# Recognition of ribosomal protein bS6 by a helical minibinder

A tyrosine sits in a loop of bS6, a small ribosomal subunit protein from Mycoplasmopsis, offering a ring for packing and a hydroxyl for hydrogen bonding. Nearby strands carry both hydrophobic and charged side chains. This protein is the target of a 75-residue minibinder.

Target sequence: MSKYEIMLIVDPKADASVATNLLNEVFGKDVKKAEKLELTELAYPINKSKHAQYVYAEVETNPANIAEFTRKANILKTLWRQLVINLDSEKGYGKEVKVKKTSKRDSSFAKKPAKTEKVASN

Starting binder: GEYSEKEIIEMSYEAQRDVFRRMSRRNLMMKALQIASNARVAREKSREQGRRYRTAIRALREVMERRGLKFPEPQ

A model of the two together, with the target as the first chain:
Amino acid sequence: MSKYEIMLIVDPKADASVATNLLNEVFGKDVKKAEKLELTELAYPINKSKHAQYVYAEVETNPANIAEFTRKANILKTLWRQLVINLDSEKGYGKEVKVKKTSKRDSSFAKKPAKTEKVASN
Amino acid sequence: GEYSEKEIIEMSYEAQRDVFRRMSRRNLMMKALQIASNARVAREKSREQGRRYRTAIRALREVMERRGLKFPEPQ
């Protein structure tokens, strides 16, 4: 339905197929291109690796599948980063992007009374 | 030509923004992932490098959002 580009950073100690397997699992035939960009030199080593594995993909699929892919990719520890771009709405303003900071930050939002007891007496 | 991650990080915010605005979408995606991936490590190495990476991320976000591309914010 919509055309997307996806770029993933994969743990260099893992097989890049972790990323391509997930792409095929979620998108199946909707994957139009998948390519390993085996090298980009890192300015800082990650886990003693000066290089990271990048996987680039083009998919043509429903937005719901993108949301599922993003969710599953966030769970895999071997996929360090992901970026999904909707090509059909590249020039569309107000278009929602599924990027969420769903880290546990907001999960600790309410319970910080112990912290205030220690610092608030300043 | 193309600027390396190291060269971009040393630029001012406005220079970074100008460089990112000229990038193709694919190069912009790659730089965004590179810079976002290294931001934490850079901060651990020095506070100044952490600040430079944070500034670059702000520039990336601004440029990407203006194009209708939303920069995913890692933790």

Every structure and outcome here comes from prediction, and none from measurement. Substitutions are always in the binder, and target residues are identified as such.

## Mutant 1

Y53->F in helix 4, with L69->K and F71->L in the tail, is computed to be unfavorable relative to the start. The substitutions remove a hydroxyl and an aromatic ring and add a charge. Neither design docks reliably, so contacts cannot explain the difference.

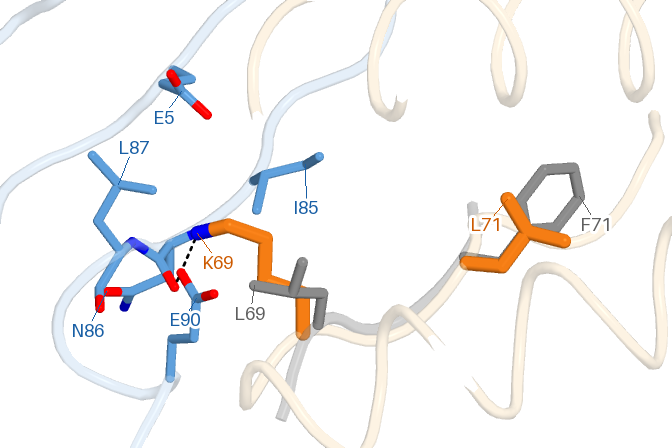
L69->K and F71->L near target I85, L87 and E90, with old side chains gray, new ones orange and target residues blue. Throughout, dashed lines are the polar contacts of just the one model drawn; the description keeps to bonds found in a majority of the models.

## Mutant 2

Y53->I with E73->L underperforms the start in silico. Branched hydrocarbons replace a helix 4 ring and an acid in the tail, and no dependable pose emerges.

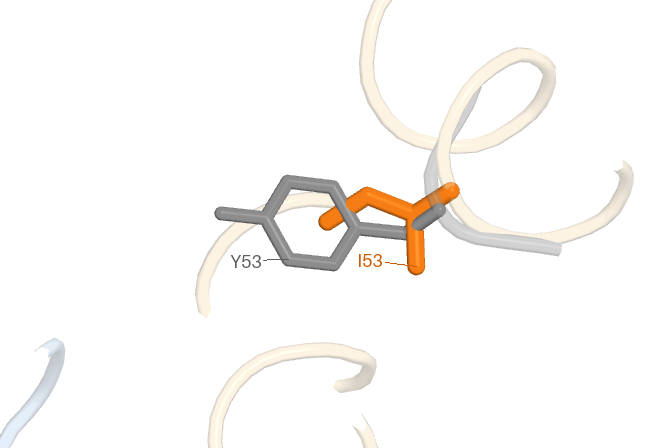
Y53->I, with no target residue near enough to draw.

## Mutant 3

L33->I, R67->F and F71->V are together computed to be unfavorable. Helix 3 gains a beta-branched residue, helix 4 loses a charge and the tail loses a ring, while the binder's placement stays uncertain.

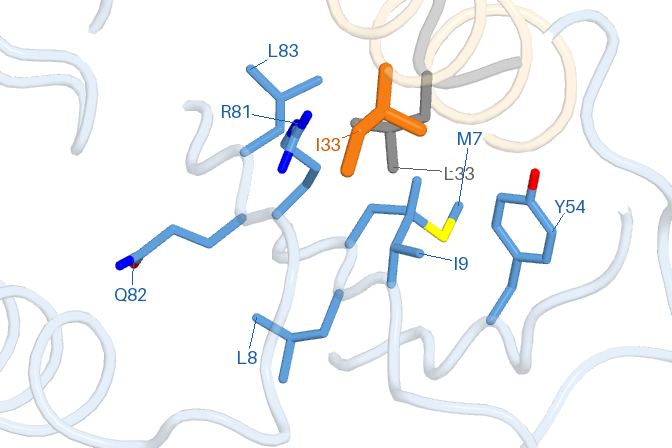
L33->I among target M7, I9, Y54 and L83.

## Mutant 4

The mutant carrying R26->K and M29->I in helix 3, plus R67->K, underperforms in silico. These conservative exchanges preserve charge and hydrophobic character, and they leave the docking unresolved.

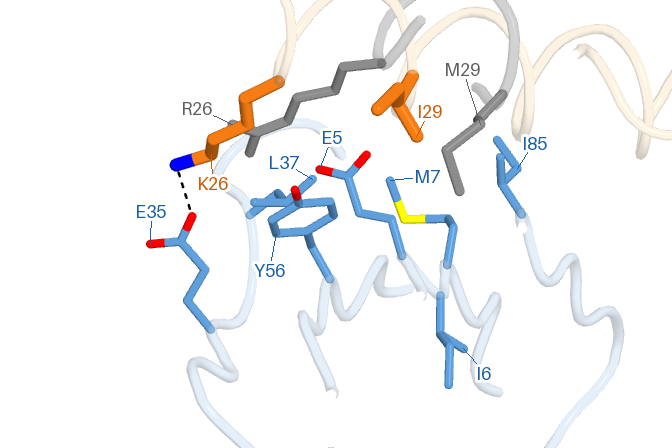
M29->I and R26->K beside target M7, E35, Y56 and I85.

## Mutant 5

R25->D, V41->Y and R66->Y give an unfavorable computed result. Reversing a charge on helix 3 and adding tyrosines to helices 3 and 4 yields no interface clear enough to interpret.

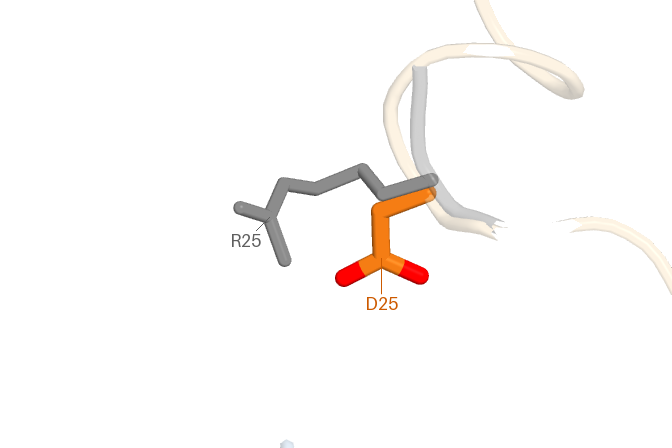
R25->D, with no target residue within drawing range.

## Mutant 6

With R25->Q, M29->R and E73->I, the binder underperforms in silico. A positive charge moves one turn along helix 3 and the tail loses an acid, again without a settled pose.

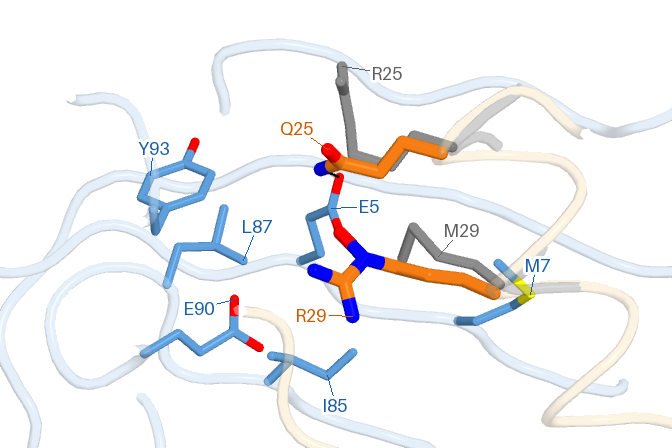
M29->R and R25->Q near target E5, M7, I85 and E90.

## Mutant 7

R25->L in helix 3, paired with Q75->E at the C terminus, is computed to be unfavorable. Both lower the net charge, but without a reliable complex the cause is unknown.

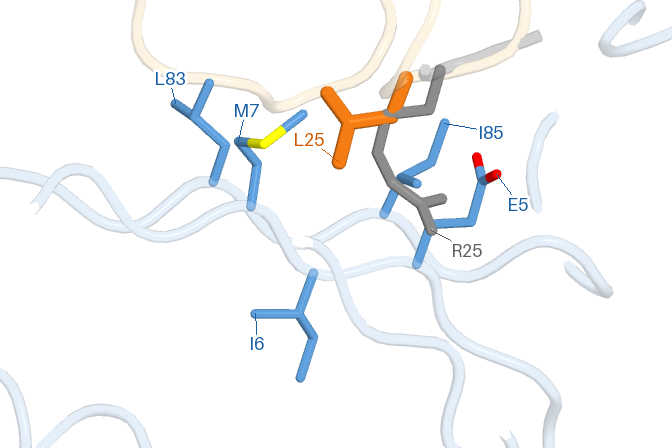
R25->L beside target E5, M7, L83 and I85.

## Mutant 8

L33->N with L69->F underperforms in silico. Helix 3 trades a hydrocarbon for a polar amide, and the tail gains a ring. The pose remains undefined, and the start is still the best design so far.

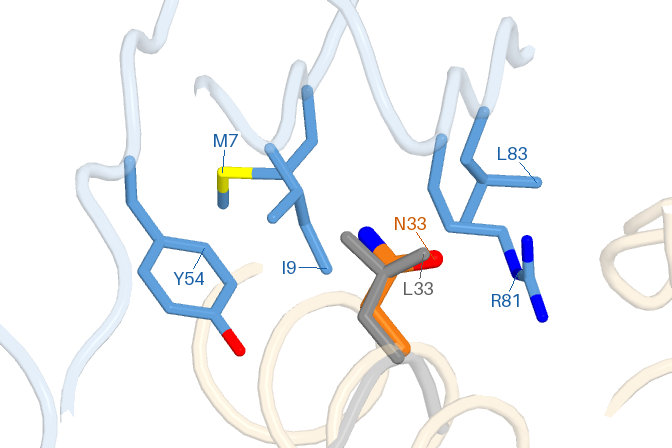
L33->N among target M7, I9, Y54 and L83.

## Mutant 9

M30->F, K31->M and V41->G, all in helix 3, outperform the start in silico. A credible pose now appears. Binder F30 rests against target M7, T40 and Y54, while M31 makes no lasting contact and G41 only grazes target Y44, the loop tyrosine.

A rigid phenyl ring plausibly suits a patch built from methionine and tyrosine, and glycine may leave room for the target loop. Neither effect is isolated. All three substitutions carry forward.

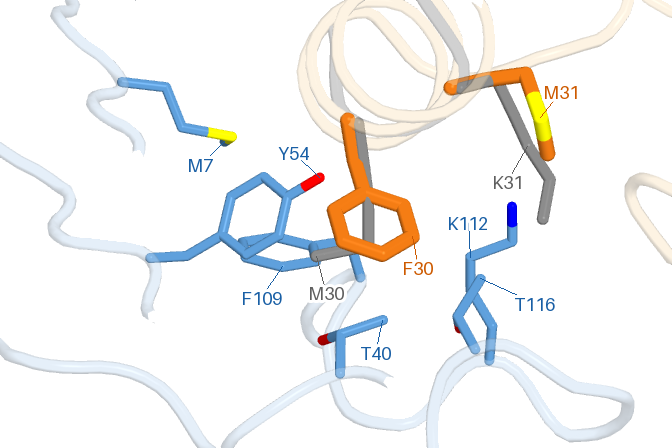
M30->F and K31->M, with target residues including M7, T40 and Y54.

## Mutant 10

S24->A, A42->G and R67->L are computed to be strongly unfavorable against mutant 9, and the defined pose disappears. Before substitution, R67 in helix 4 forms a salt bridge with target E90 and a backbone hydrogen bond with target K91. Leucine cannot supply that charge pair. Glycine also removes the methyl group that A42 sets against target Y44, so either loss may matter. Loop residue S24 has no regular target partner.

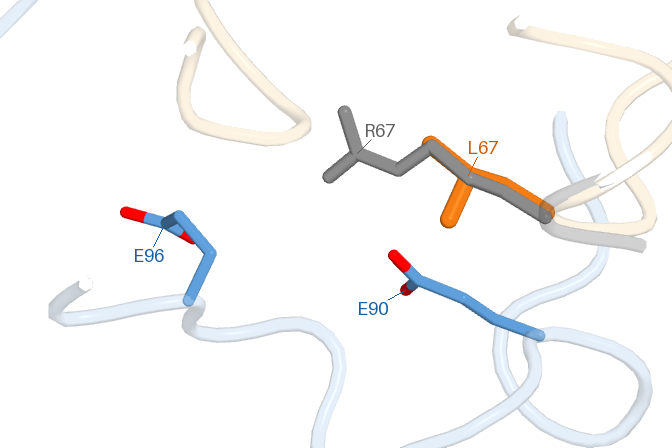
R67->L near target E90 and E96.

## Mutant 11

The combination of M23->L, I57->A and R67->L underperforms by a wide margin in silico and no longer docks reliably. Neither M23 in a loop nor I57 in helix 4 steadily touches the target. The lost salt bridge to target E90 is again a suspect, although altered packing within the binder could contribute.

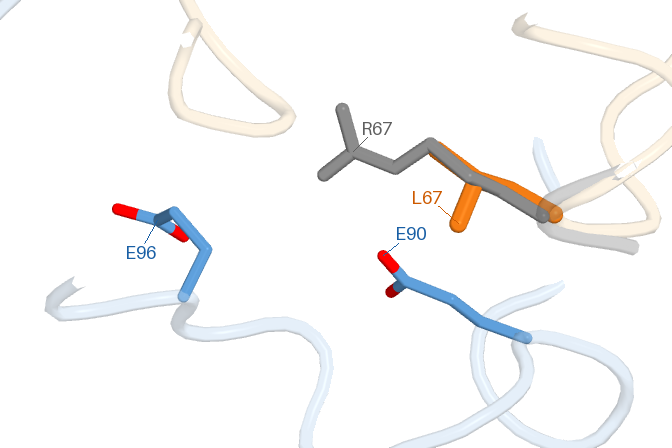
R67->L in this mutant, alongside target E90 and E96.

## Mutant 12

R22->G, R26->A and M29->R are computed to be highly unfavorable, leaving no trustworthy pose. In mutant 9, binder M29 lies against target E5, M7, L83 and I85, a mostly hydrophobic setting that probably accommodates arginine poorly. Alanine gives up the long side chain that R26 lays on target Y56. R22 has no steady contact, but glycine there could loosen helix 2.

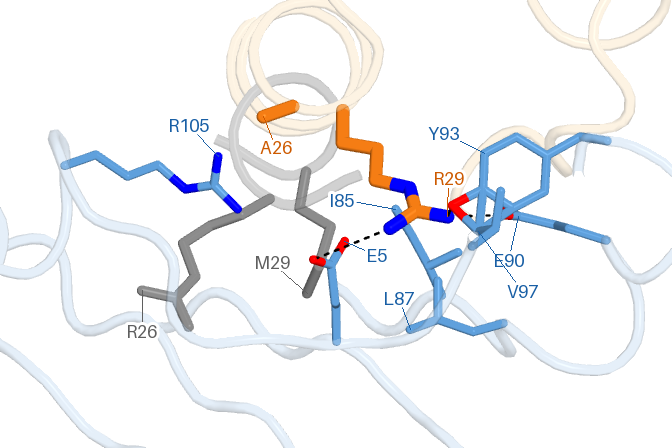
M29->R and R26->A, with target E5, I85, L87 and E90.

## Mutant 13

E5->Y, S37->K and A42->V sharply underperform in silico, and the placement becomes uncertain. Binder S37 hydrogen-bonds to target R81, so lysine would put a longer, positive side chain beside an arginine. Valine may crowd target Y44 where A42 fits, whereas binder E5 in helix 1 only brushes target A43.

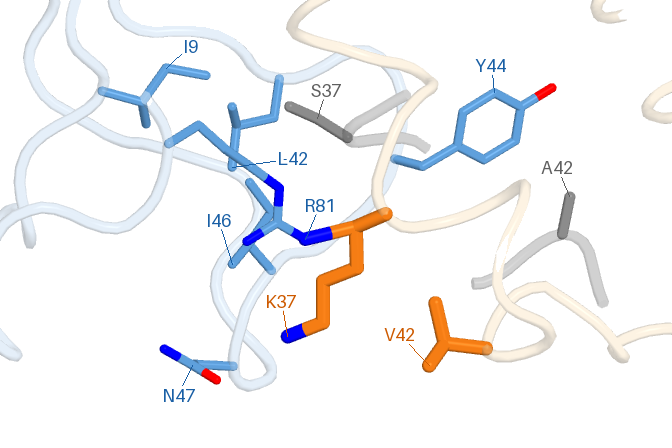
S37->K and A42->V near target Y44, I46 and R81.

## Mutant 14

N38->H in helix 3, with K70->P in the tail, is computed to be strongly favorable. Binder N38 packs against target A43 and Y44 and hydrogen-bonds to both backbones. Histidine keeps that packing and the bond to target A43, and also reaches target L42. Where K70 skims target L83, V84 and I85, proline settles onto I85.

The pose shifts. Binder E73 gains a backbone hydrogen bond to target R81 while binder A36 loses one, and binder Q34 loses its bond to the backbone of target E41. Broader ring packing and a stiffer tail may outweigh the lost bonds, though their shares are unknown. Both substitutions join the best design so far.

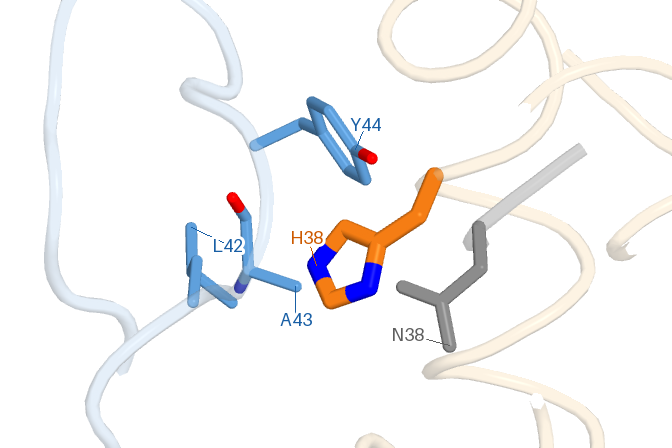
N38->H beside target L42, A43 and Y44.

## Mutant 15

R26->M with Q34->N greatly underperforms mutant 14 in silico, with no secure pose. Binder R26, although near the like-charged target K33, forms a salt bridge with target E35 and leans on target Y56. Methionine relieves the repulsion but forfeits the bridge. Binder Q34 both packs against and hydrogen-bonds to target Y54, which may be harder for the shorter asparagine.

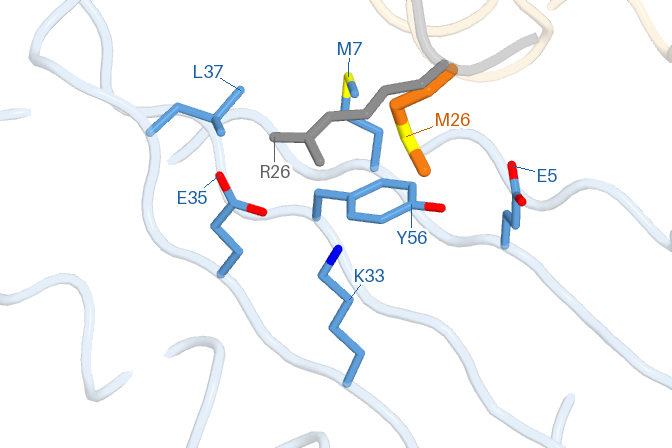
R26->M near target K33, E35 and Y56.

## Mutant 16

R25->Q and R26->E are computed to be very unfavorable, and the docking loses definition. Binder R25 forms salt bridges with target E5 and E90, which neutral glutamine cannot match. Glutamate at position 26 would face target E35, a likely repulsion that nearby target K33 may not offset.

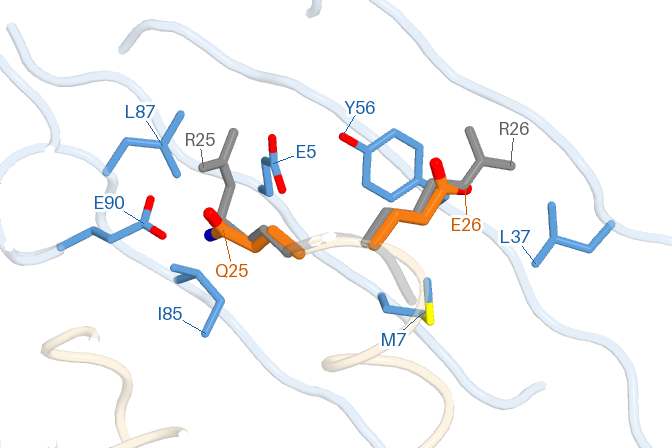
R25->Q and R26->E, with target E5, Y56, L87 and E90.

## Mutant 17

The mutant with Q34->N, E65->R and L69->M underperforms heavily in silico, adopting a shifted pose. N34 retains the hydrogen bond to target Y54 but loses the packing. M69 keeps leucine's contact with target I85 but not with target E90, and position 65 stays unengaged.

Binder L33 also parts from target Y54, and binder R67 loses its backbone bond to target K91. Preserving a hydrogen bond does not necessarily preserve the fit around it.

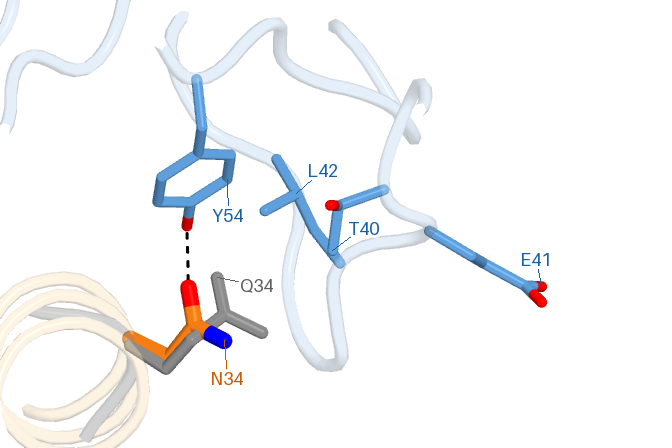
Q34->N among target T40, E41, L42 and Y54.

## Mutant 18

F30->M, H38->G and G41->V are computed to be strongly unfavorable. M30 still meets target M7 and Y54 but exchanges target T40 for L39. G38 merely grazes target Y44, giving up histidine's packing and hydrogen bond, while V41 now presses against that tyrosine.

The pose moves, bringing binder E5 onto target A43 and binder R26 onto target L37. It also breaks the links from binder L33, R67 and E73 to target Y54, E90 and R81, respectively. The new packing appears a poor replacement, but no substitution can be singled out.

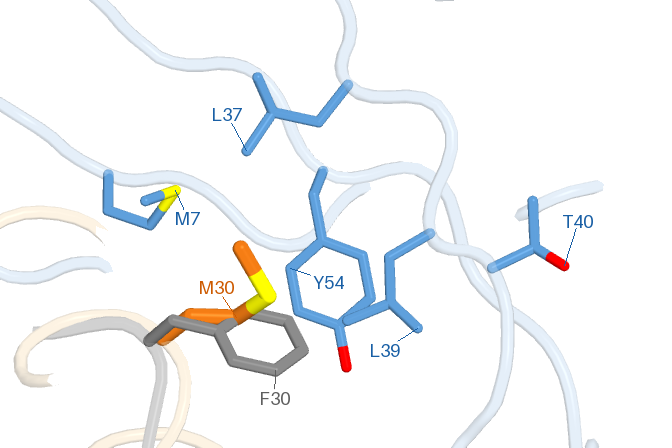
F30->M beside target M7, L39, T40 and Y54.

## Mutant 19

Q34->N with L69->M falls far short of the best design so far in silico, leaving no reliable pose. The E65->R of mutant 17 is therefore not needed for a large loss. Disturbed packing at target Y54, around target I85 and E90, or both, is a reasonable inference.

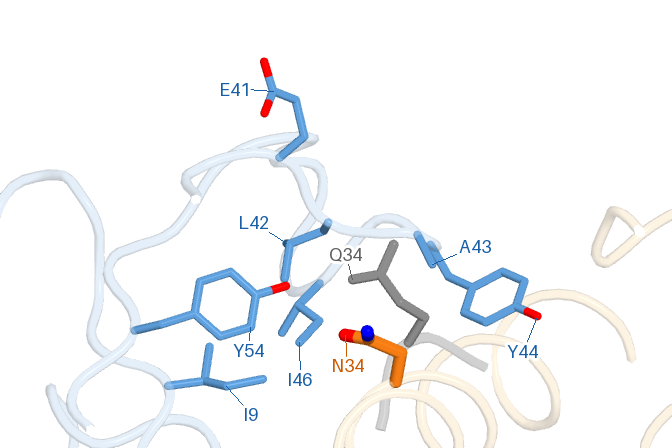
Q34->N near target E41, L42, Y44 and Y54.

## What the target favors

Mutant 14 is the best design overall and far outperforms the start in silico, with a confidently predicted interface. It carries M30->F, K31->M, N38->H, V41->G and K70->P.

Final binder: GEYSEKEIIEMSYEAQRDVFRRMSRRNLMFMALQIASHARGAREKSREQGRRYRTAIRALREVMERRGLPFPEPQ

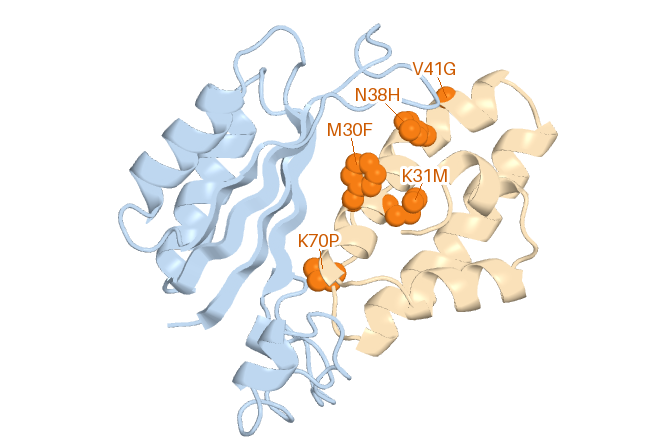
The final complex, with the target pale blue, the binder pale orange and side chains that differ from the start as orange spheres.

The predictions favor a helix that lays hydrophobic M29, F30 and L33 across target M7, I9, Y54, L83 and I85, with Q34 long enough to both pack against and hydrogen-bond to target Y54. At the loop, binder H38, A42, K45, Q49 and Y53 surround target Y44, with small residues at binder positions 41 and 42. Binder S37 offers a compact hydrogen-bonding partner to target R81.

Around this core, binder R25, R26 and R67 pair with the target acids E5, E35 and E90. In the tail, nonpolar L69, P70 and P72 cover target I85 and L83.

The predictions disfavor mutants that remove those arginines, place positive charge at binder positions 29 or 37, shorten Q34, or strip the rings from F30 and H38. Because every mutant combines substitutions, these position-by-position preferences remain inferences.